# Mutating a minibinder against an extradiol dioxygenase subunit

The binder covered a largely hydrophobic stretch of β-strands, bordered by helices and more polar loops, on subunit B of a class III extradiol ring-cleavage dioxygenase from Eurotiales. The target sequence may represent a single domain of that protein. All structures and binding outcomes described here came from computation, and none was measured.

Target sequence: MGVMTRITHAAEVVRLENRLNVPIVQVSLYANEDADAHYRLGQILESLRDEGILIIGAGMAVRNTADYRATKATDQGMPYTVTFEKALTETITAKPAERQAKMDALLKRHDTRDVHPTFNHLLPTHIAAGAAGLDVGKKLWDLPEGGINWAQYRFGTV

Starting 64-residue binder: MKRIIIFTDDDDKITVDDDGIIIIQYAPNARARLRVSDDGDVTIRFVSDDPDVPPEGITKVKPR

Backbone model:
């Protein structure tokens, strides 16, 4: 049985008895809110995709847990859960040459702090987008729900 | 597929269950479950102890 131990920059999980025979490395974000730094981190890792490495940015398109709790019984989604997700989709489906600037602009929208009071669950998306290279992103699914949007995106093999 | 790299917030915890499902726990009562196919496609299910909360908020970049 493998045990995942968090460290500041990288951890490796090895499960000798599990059915997933692929090593997993968990990597922390930078301790800042610099969108371009996270995007450039992804760019540095892009070539690993040629070595059979899957890169996952584990975040959320919209995450306001206070609004989620306040609207949970009756609300299919606050308006920003749709409008911010639309902006994110337009960004990840943009031409690669335009994508980095559009990713940075997401943090500068007037509604961004309402959508993401902290950026810990947005910035993994920037790393994934940086690693995408010339691939254009695709929205696979979304679910606006109160103050949360569970959207899923993929770069590559479209 | 040679390796999976997952970028998370510092407080998220990753484990792998006996069936090979990757579990990302971002709160005591909320987690994502990821199944990765041999070709690198990922099916993602988010599980919460709130029975009405459906899953999924992950961005992936597929191997070339």
């Amino acid at each position: 049985m493998g045990v995942m131990t968090r460290i500041t920059h990288a951890a490796e999980v090895v499960r000798l008895e599990n059915r997933l025979n692929v090593p997993i490395v968990q990597v922390s974000l930078y301790a800042n809110e610099d969108a371009d730094a996270h995007y450039r981190l992804g760019q540095i890792l892009e070539s690993l995709r040629d070595e059979g490495i899957l890169i996952i940015g584990a975040g959320m398109a919209v995450r306001n847990t206070a609004d989620y709790r306040a609207t949970k019984a009756t609300d299919q989604g606050m308006p920003y859960t749709v409008t911010f997700e639309k902006a994110l989709t337009e960004t990840i489906t943009a031409k690669p040459a335009e994508r980095q600037a559009k990713m940075d602009a997401l943090l500068k929208r007037h509604d961004t702090r309402d959508v993401h009071p902290t950026f810990n669950h947005l910035l993994p998306t920037h790393i994934a987008a940086g690693a995408a290279g010339l691939d254009v992103g695709k929205k696979l699914w979304d679910l606006p729900e109160g103050g949360i949007n569970w959207a899923q995106y993929r770069f590559g093999t479209v | 597929m040679k390796r999976i790299i997952i970028f998370t917030d510092d407080d998220d915890k990753i484990t792998v269950d006996d069936d090979g499902i990757i579990i990302i726990q971002y709160a005591p009562n909320a987690r994502a479950r990821l199944r990765v196919s041999d070709d690198g496609d990922v099916t993602i299910r988010f599980v919460s102890d709130d029975p009405d909360v459906p899953p999924e908020g992950i961005t992936k970049v597929k191997p070339r």

The binder's first strand ran between the target strands carrying Val25 and Leu54, forming backbone hydrogen bonds with both. Each design was made from, and compared with, the parent sequence, meaning the best binder up to that point. Mutated positions always belong to the binder.

## Y26N

Tyr26, in the binder's third strand, rested against the target's Trp150. Replacing it with asparagine left computed binding about level, and the parent sequence was kept. Asn26 instead touched target Met60, and its backbone hydrogen-bonded to target Arg63. These contacts may have offset the loss of the aromatic pairing.

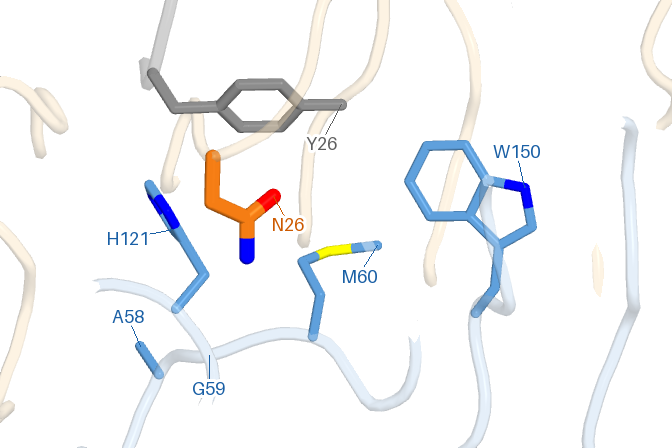
Y26N near target Ala58, Met60 and Trp150, with the old side chain gray, the new one orange and target residues blue. Throughout, dashed lines are the polar contacts of just the one model drawn; a bond that most other predictions lack is treated as absent in the text.

## M1R

The N-terminal Met1 lay against target Val22 and Leu54. With arginine there, computed binding went down. Arg1 hydrogen-bonded to target Asn21 but left both nonpolar partners, suggesting that a polar bond was a poor exchange for covering this patch.

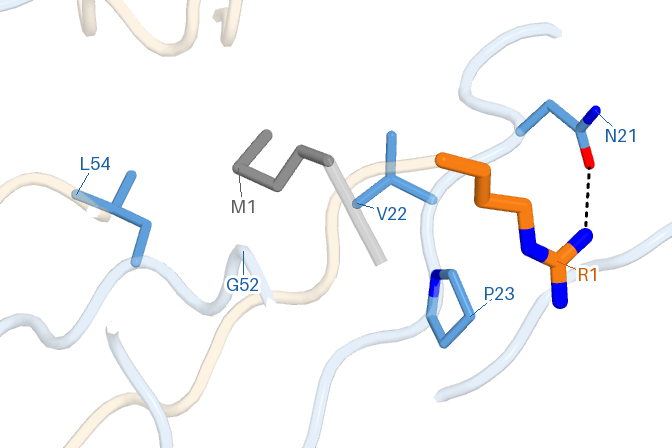
M1R with target Asn21, Val22 and Leu54.

## I5F

Ile5, in the first strand, touched target Ile53 and paired through its backbone with Leu54 and Ile56. Phenylalanine made no appreciable difference to computed binding and was not retained. Phe5 preserved those interactions and reached target Val25 and Leu48, so the site appeared to accept extra bulk without rewarding it.

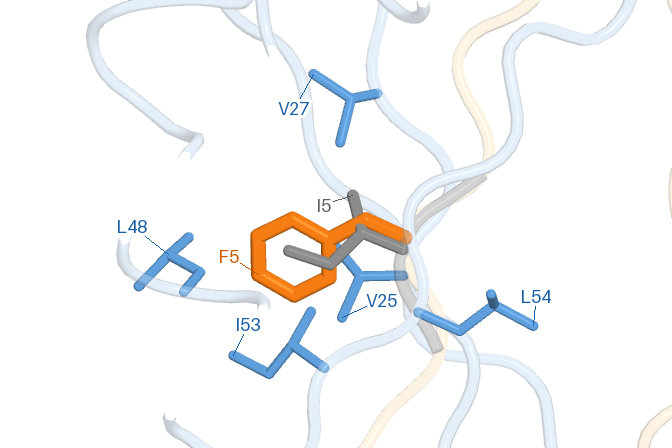
I5F among target Val25, Leu48 and Ile53.

## I6Y, D10L and E56N

Ile6 sat against target Ile24 and Ile56, while the loop residues Asp10 and Glu56 met target Ser28 and Trp141, respectively. The three mutations together lowered computed binding. Tyr6 kept the same partners, Leu10 touched target Met4 and Ser28 without the former hydrogen bond, and Asn56 moved to target Ala58 and His121. Binder Thr8 also lost its bond to target Gln26. Lost polar anchoring may have contributed, but no mutation was isolated.

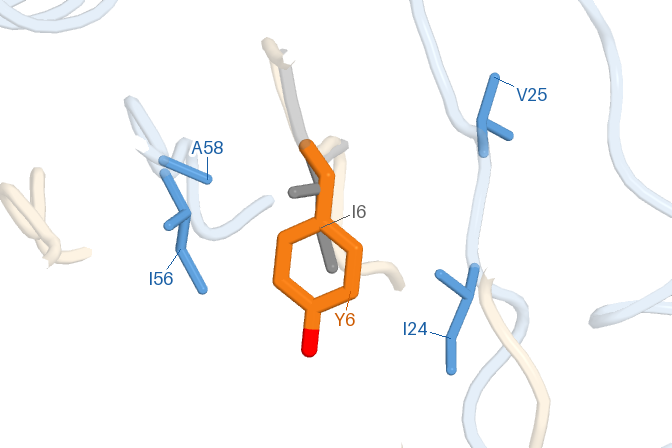
I6Y beside target Ile24 and Ile56.

## M1W, F7T, I58S and R64D

Met1 covered target Val22 and Leu54, and Phe7 occupied a pocket of target Val27, Leu45, Ile55 and Ile127. Ile58 made little contact, whereas Arg64 formed salt bridges with target Glu46 and Asp50. Computed binding fell for this combination. Trp1 shifted toward target Gly52, Ser58 remained peripheral, Thr7 no longer reached Leu45 or Ile55, and Asp64 lost the salt bridges. An underfilled pocket and a reversed charge were both plausible causes.

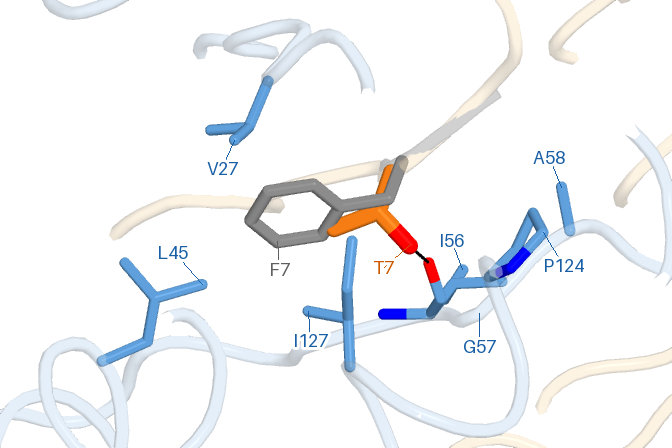
F7T with target Val27, Leu45 and Ile127.

## Y26L

Tyr26, still in contact with target Trp150, was changed to leucine. Computed binding went up, and this design became the parent sequence. Leu26 settled against target Ala58, Gly59 and Met60, with a backbone hydrogen bond to Arg63. Asparagine had made the same bond without a gain, so leucine's nonpolar fit against this segment was the likelier explanation.

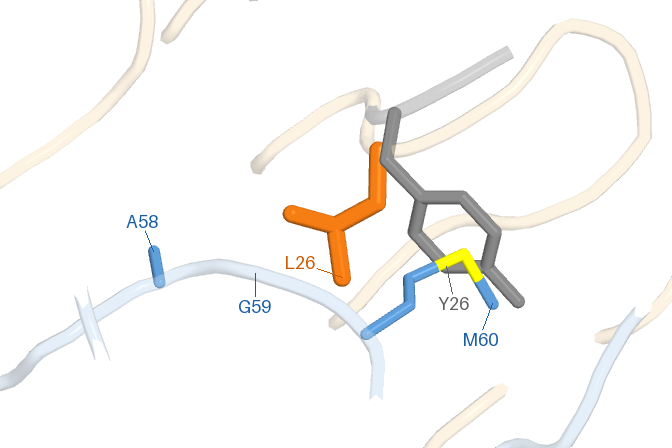
Y26L beside target Ala58, Gly59 and Met60, with the old binder overlaid on the new pose.

## K2R

Lys2, just before the first strand, touched target Gly52 and paired with its backbone. Although arginine conserved the charge, computed binding declined. Arg2 still hydrogen-bonded to Gly52, but binder positions 2 and 3 both lost their backbone pairing with it. The end of the strand may have frayed, at a cost that a new salt bridge from binder Arg3 to target Glu51 did not repay.

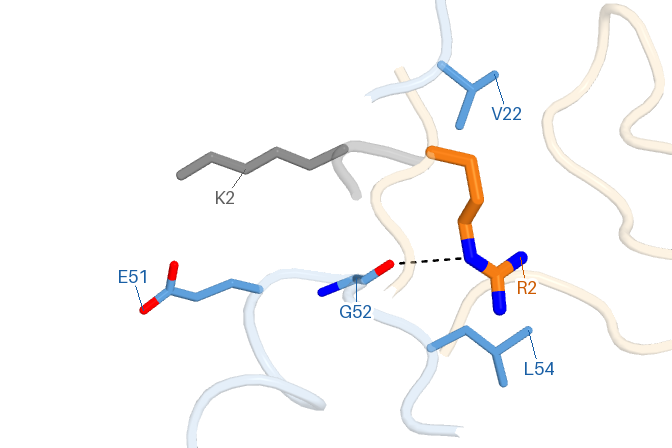
K2R near target Glu51 and Gly52.

## M1L, D9A and V36G

Met1 contacted target Val22 and Leu54, Asp9 hydrogen-bonded to target Asn120, and Val36 touched target Leu20. Computed binding was essentially unchanged, and the parent sequence stayed. Leu1 held only Val22, Ala9 touched Asn120 without bonding, and Gly36 scarcely reached Leu20. The lost interactions therefore seemed dispensable, at least in this combination.

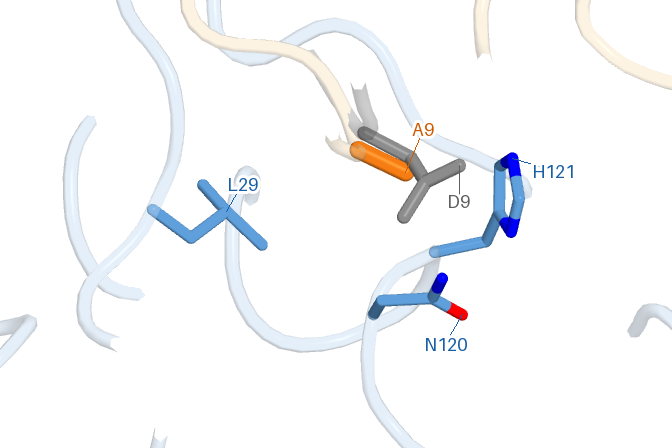
D9A beside target Asn120 and His121.

## I4A, D12E and A27L

Ile4 touched target Val22 and Ile56 and paired with the backbone of Pro23 and Val25. Asp12 bonded to target Gln26 and His121, and Ala27 lay loosely near target Met60. Computed binding dropped sharply, and the binder could not be placed reliably enough to read new contacts. Shortening Ile4 might have left a cavity beside the paired strands, though the other mutations could also have been responsible.

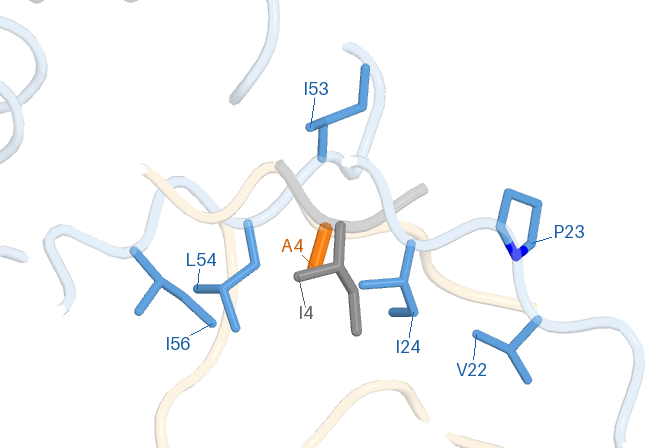
I4A with target Val22, Ile24 and Ile56.

## D9S, L26F and P63R

Asp9 bonded to target Asn120, Leu26 lay along target Ala58 to Met60, and Pro63 covered target Gly52 to Leu54. The result was a decrease in computed binding. Ser9 and Phe26 preserved their predecessors' contacts, but Arg63 kept only Leu54, and binder Arg64 lost its salt bridge to target Glu46. This pointed tentatively to a loosened C-terminal tail once the rigid proline was gone.

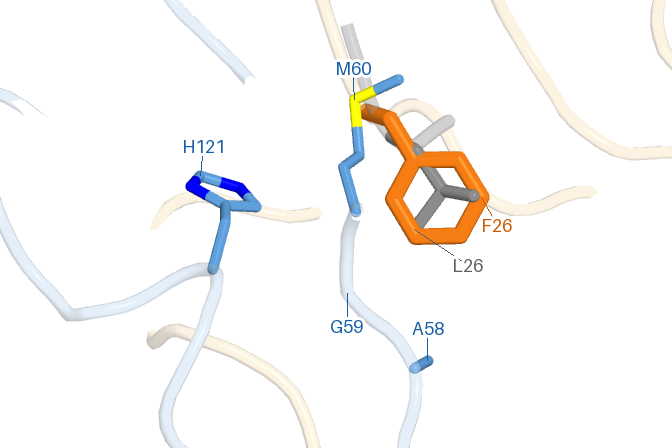
L26F beside target Ala58, Gly59 and Met60.

## D12S, F46M, D50E and K62R

Asp12 bonded to target Gln26 and His121, and Phe46 spanned target Trp141, Trp150 and Gln152. Asp50 sat near the like-charged target Glu145, and Lys62 touched target Val158. Computed binding went down. Glu50 gained a salt bridge to target Lys72 and Arg62 added backbone bonds to target Arg49 and Phe155, but Ser12 lost His121 and Met46 kept only Trp150. The losses, including aromatic contact, may have outweighed the gains.

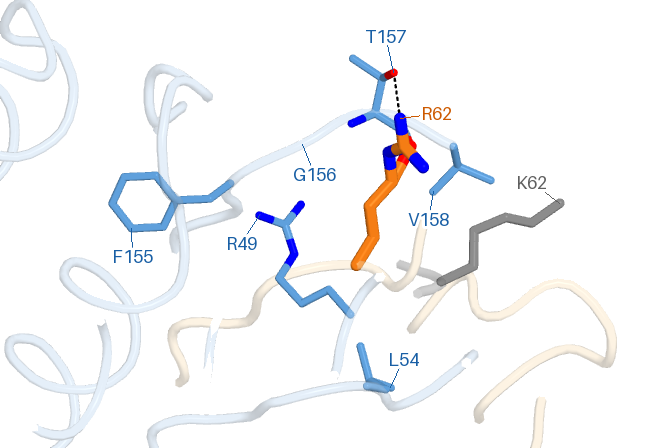
K62R with target Arg49, Phe155 and Val158.

## F7Y, D10R and R64Y

Phe7 filled its hydrophobic pocket, Asp10 bonded to target Ser28, and Arg64 bridged target Glu46 and Asp50. Together these mutations reduced computed binding. Tyr7 stayed in the pocket but lost target Ile55, Arg10 paired with target Glu12, and Tyr64 touched only target Gly52. Burying a hydroxyl or giving up the terminal salt bridges could each have been costly.

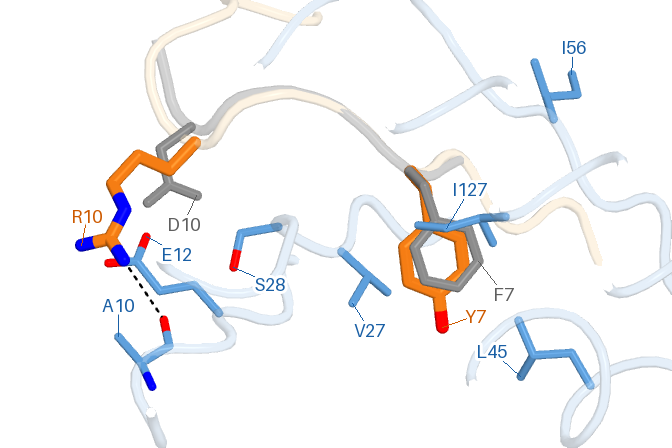
F7Y and D10R with target Glu12, Val27, Ser28, Leu45 and Ile127.

## F7I

Phe7, surrounded by target Val27, Leu41, Leu45, Ile55 and Ile127, was changed to isoleucine alone. Computed binding held roughly steady, so phenylalanine remained. Ile7 touched target Ile55, Pro124 and Ile127 and kept the backbone pairing, while binder Ile5 picked up target Val27 and Ile55. The pocket evidently did not require an aromatic ring, perhaps because this neighbor compensated.

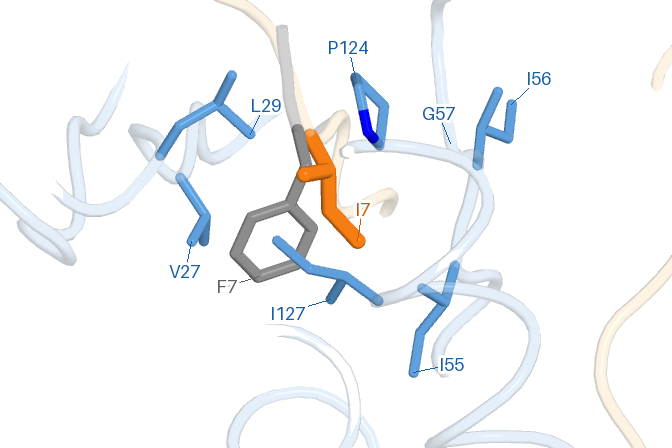
F7I among target Ile55, Pro124 and Ile127.

## D18Q, R35N and K62M

The backbone of Asp18 bonded to target Arg19, Arg35 had no lasting target partner, and Lys62 touched target Val158. A large fall in computed binding followed. Gln18 only grazed Arg19, and neither Asn35 nor Met62 held a contact. Such modest local losses did not explain the size of the effect.

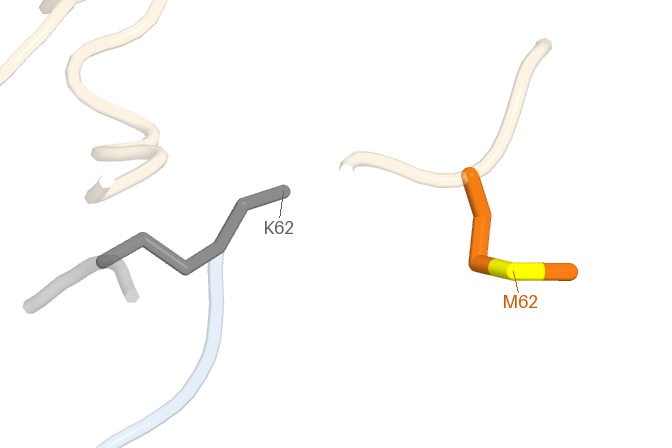
K62M with the old binder overlaid on the new pose and no target residue close enough to draw.

## R3A, D9S, A27M and G57P

Arg3 touched target Pro23 and Val25, and Asp9 bonded to target Asn120. Ala27 and Gly57 only skimmed the target, near Met60 and Trp141, respectively. Computed binding rose, and all four mutations entered the parent sequence. Ala3 kept its backbone pairing and Ser9 the bond to Asn120, while Met27 reached target Met60 and Ile148 and Pro57 met Trp141. Binder Lys2 also gained a salt bridge to target Glu51. Added nonpolar contact probably helped, although the individual contributions were not separated.

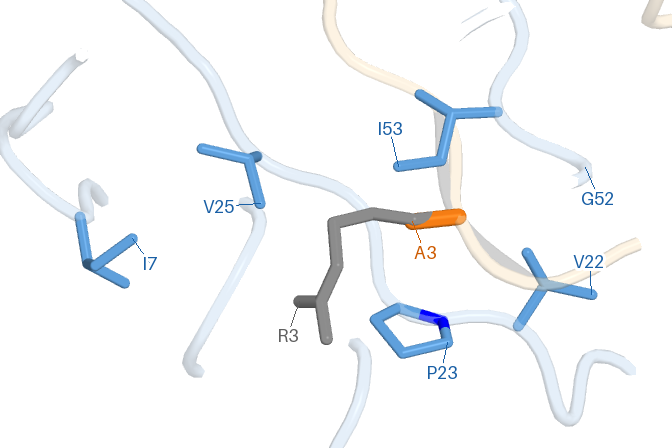
R3A near target Pro23, Val25 and Gly52.

## I14L, V53H and T59L

Ile14 touched target Gln26, Val53 hardly reached target Glu145 and Trp150, and Thr59 touched target Leu140 and bonded to Gln152. This set raised computed binding and was carried forward. Leu14 kept Gln26, His53 bonded to Glu145 and leaned on Trp150, and Leu59 lay against Leu140 and Gln152. Histidine, both polar and aromatic, plausibly suited an acid next to a tryptophan, but the gain belonged to the group.

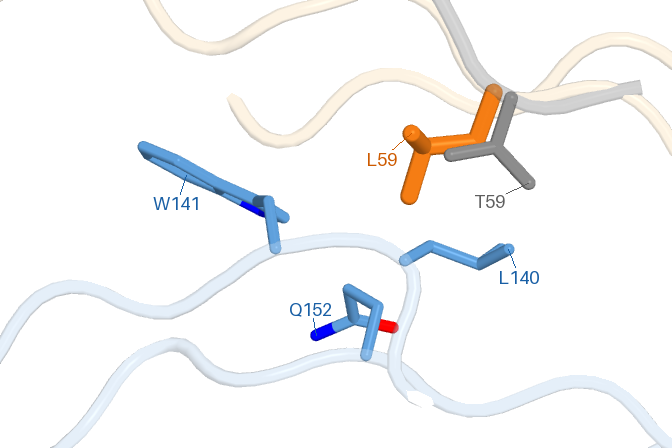
T59L with target Leu140, Trp141 and Gln152.

## I22V, H53M and K62H

Ile22 contacted target Leu20 and Ile24, His53 engaged target Glu145 and Trp150, and Lys62 touched target Val158. Computed binding went down steeply. Val22 lost Leu20, Met53 lost the Glu145 bond, and His62 had no consistent partner. Weakening several separate sites at once may have had a cumulative effect.

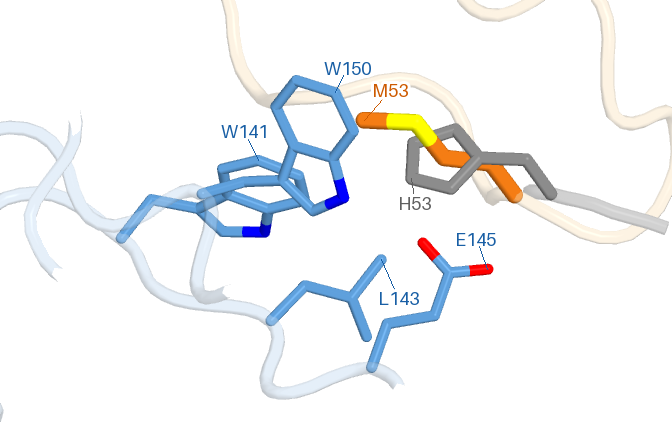
H53M near target Glu145 and Trp150.

## L26W, P54V and V61A

Leu26 lay against target Ala58 and Met60, Pro54 against target Leu143, and Val61 against target Leu54 and Arg154. These mutations cut computed binding heavily, and the binder shifted. Trp26 kept its partners and bonded to the Ala58 backbone, but Val54 and Ala61 largely left the surface. Crowding by tryptophan or the loss of two nonpolar supports could have displaced the binder.

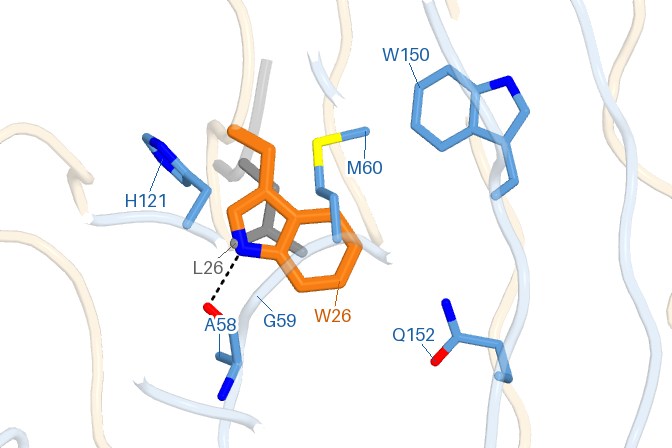
L26W with target Ala58, Met60 and Trp150.

## D19I

Asp19, in a binder loop, made only marginal contact with target Arg19. With isoleucine, computed binding dropped markedly. Ile19 found no stable partner, the pose moved, and binder Ile24 and Leu26 both left target Ala58. Direct contacts did not account for this result; aspartate, which often stabilizes turns, may have supported the binder's own fold.

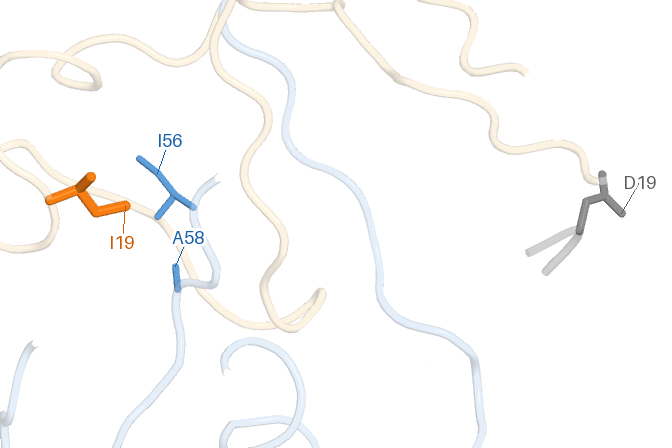
D19I with target Ile56 and Ala58, the old binder overlaid on the new pose.

## The final design and the target's preferences

The best design overall came from adding I14L, V53H and T59L to the earlier Y26L, R3A, D9S, A27M and G57P. Its computed binding was far above that of the starting binder, and its interface was predicted with confidence.

Final binder sequence: MKAIIIFTSDDDKLTVDDDGIIIIQLMPNARARLRVSDDGDVTIRFVSDDPDHPPEPILKVKPR

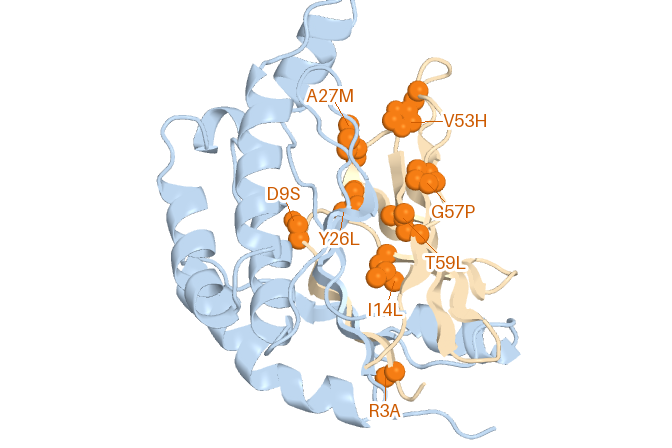
The final complex, with the target pale blue, the binder pale orange and side chains that differ from the start as orange spheres.

The predictions favored a binder strand paired between the target's Val25 and Leu54 strands, with hydrophobic side chains at binder positions 4 to 7. Isoleucine and phenylalanine served about equally at positions 5 and 7. The clearest single preference was leucine at position 26, against target Ala58 and Met60.

Evidence from combined mutations also favored Met27, Phe46, Pro57 and Leu59 on the target surface around Leu140, Trp141 and Trp150. At the margins, the preferred designs had His53 facing target Glu145, a small hydrogen-bonding residue at position 9 facing target Asn120, and Arg64 facing target Glu46 and Asp50.

The predictions argued against arginine at binder positions 1 and 2 and isoleucine in place of Asp19. Less certainly, because other mutations accompanied them, they disfavored shrinking Ile4 or Val61, putting polar groups at position 7, and replacing Lys62, Pro63 or Arg64.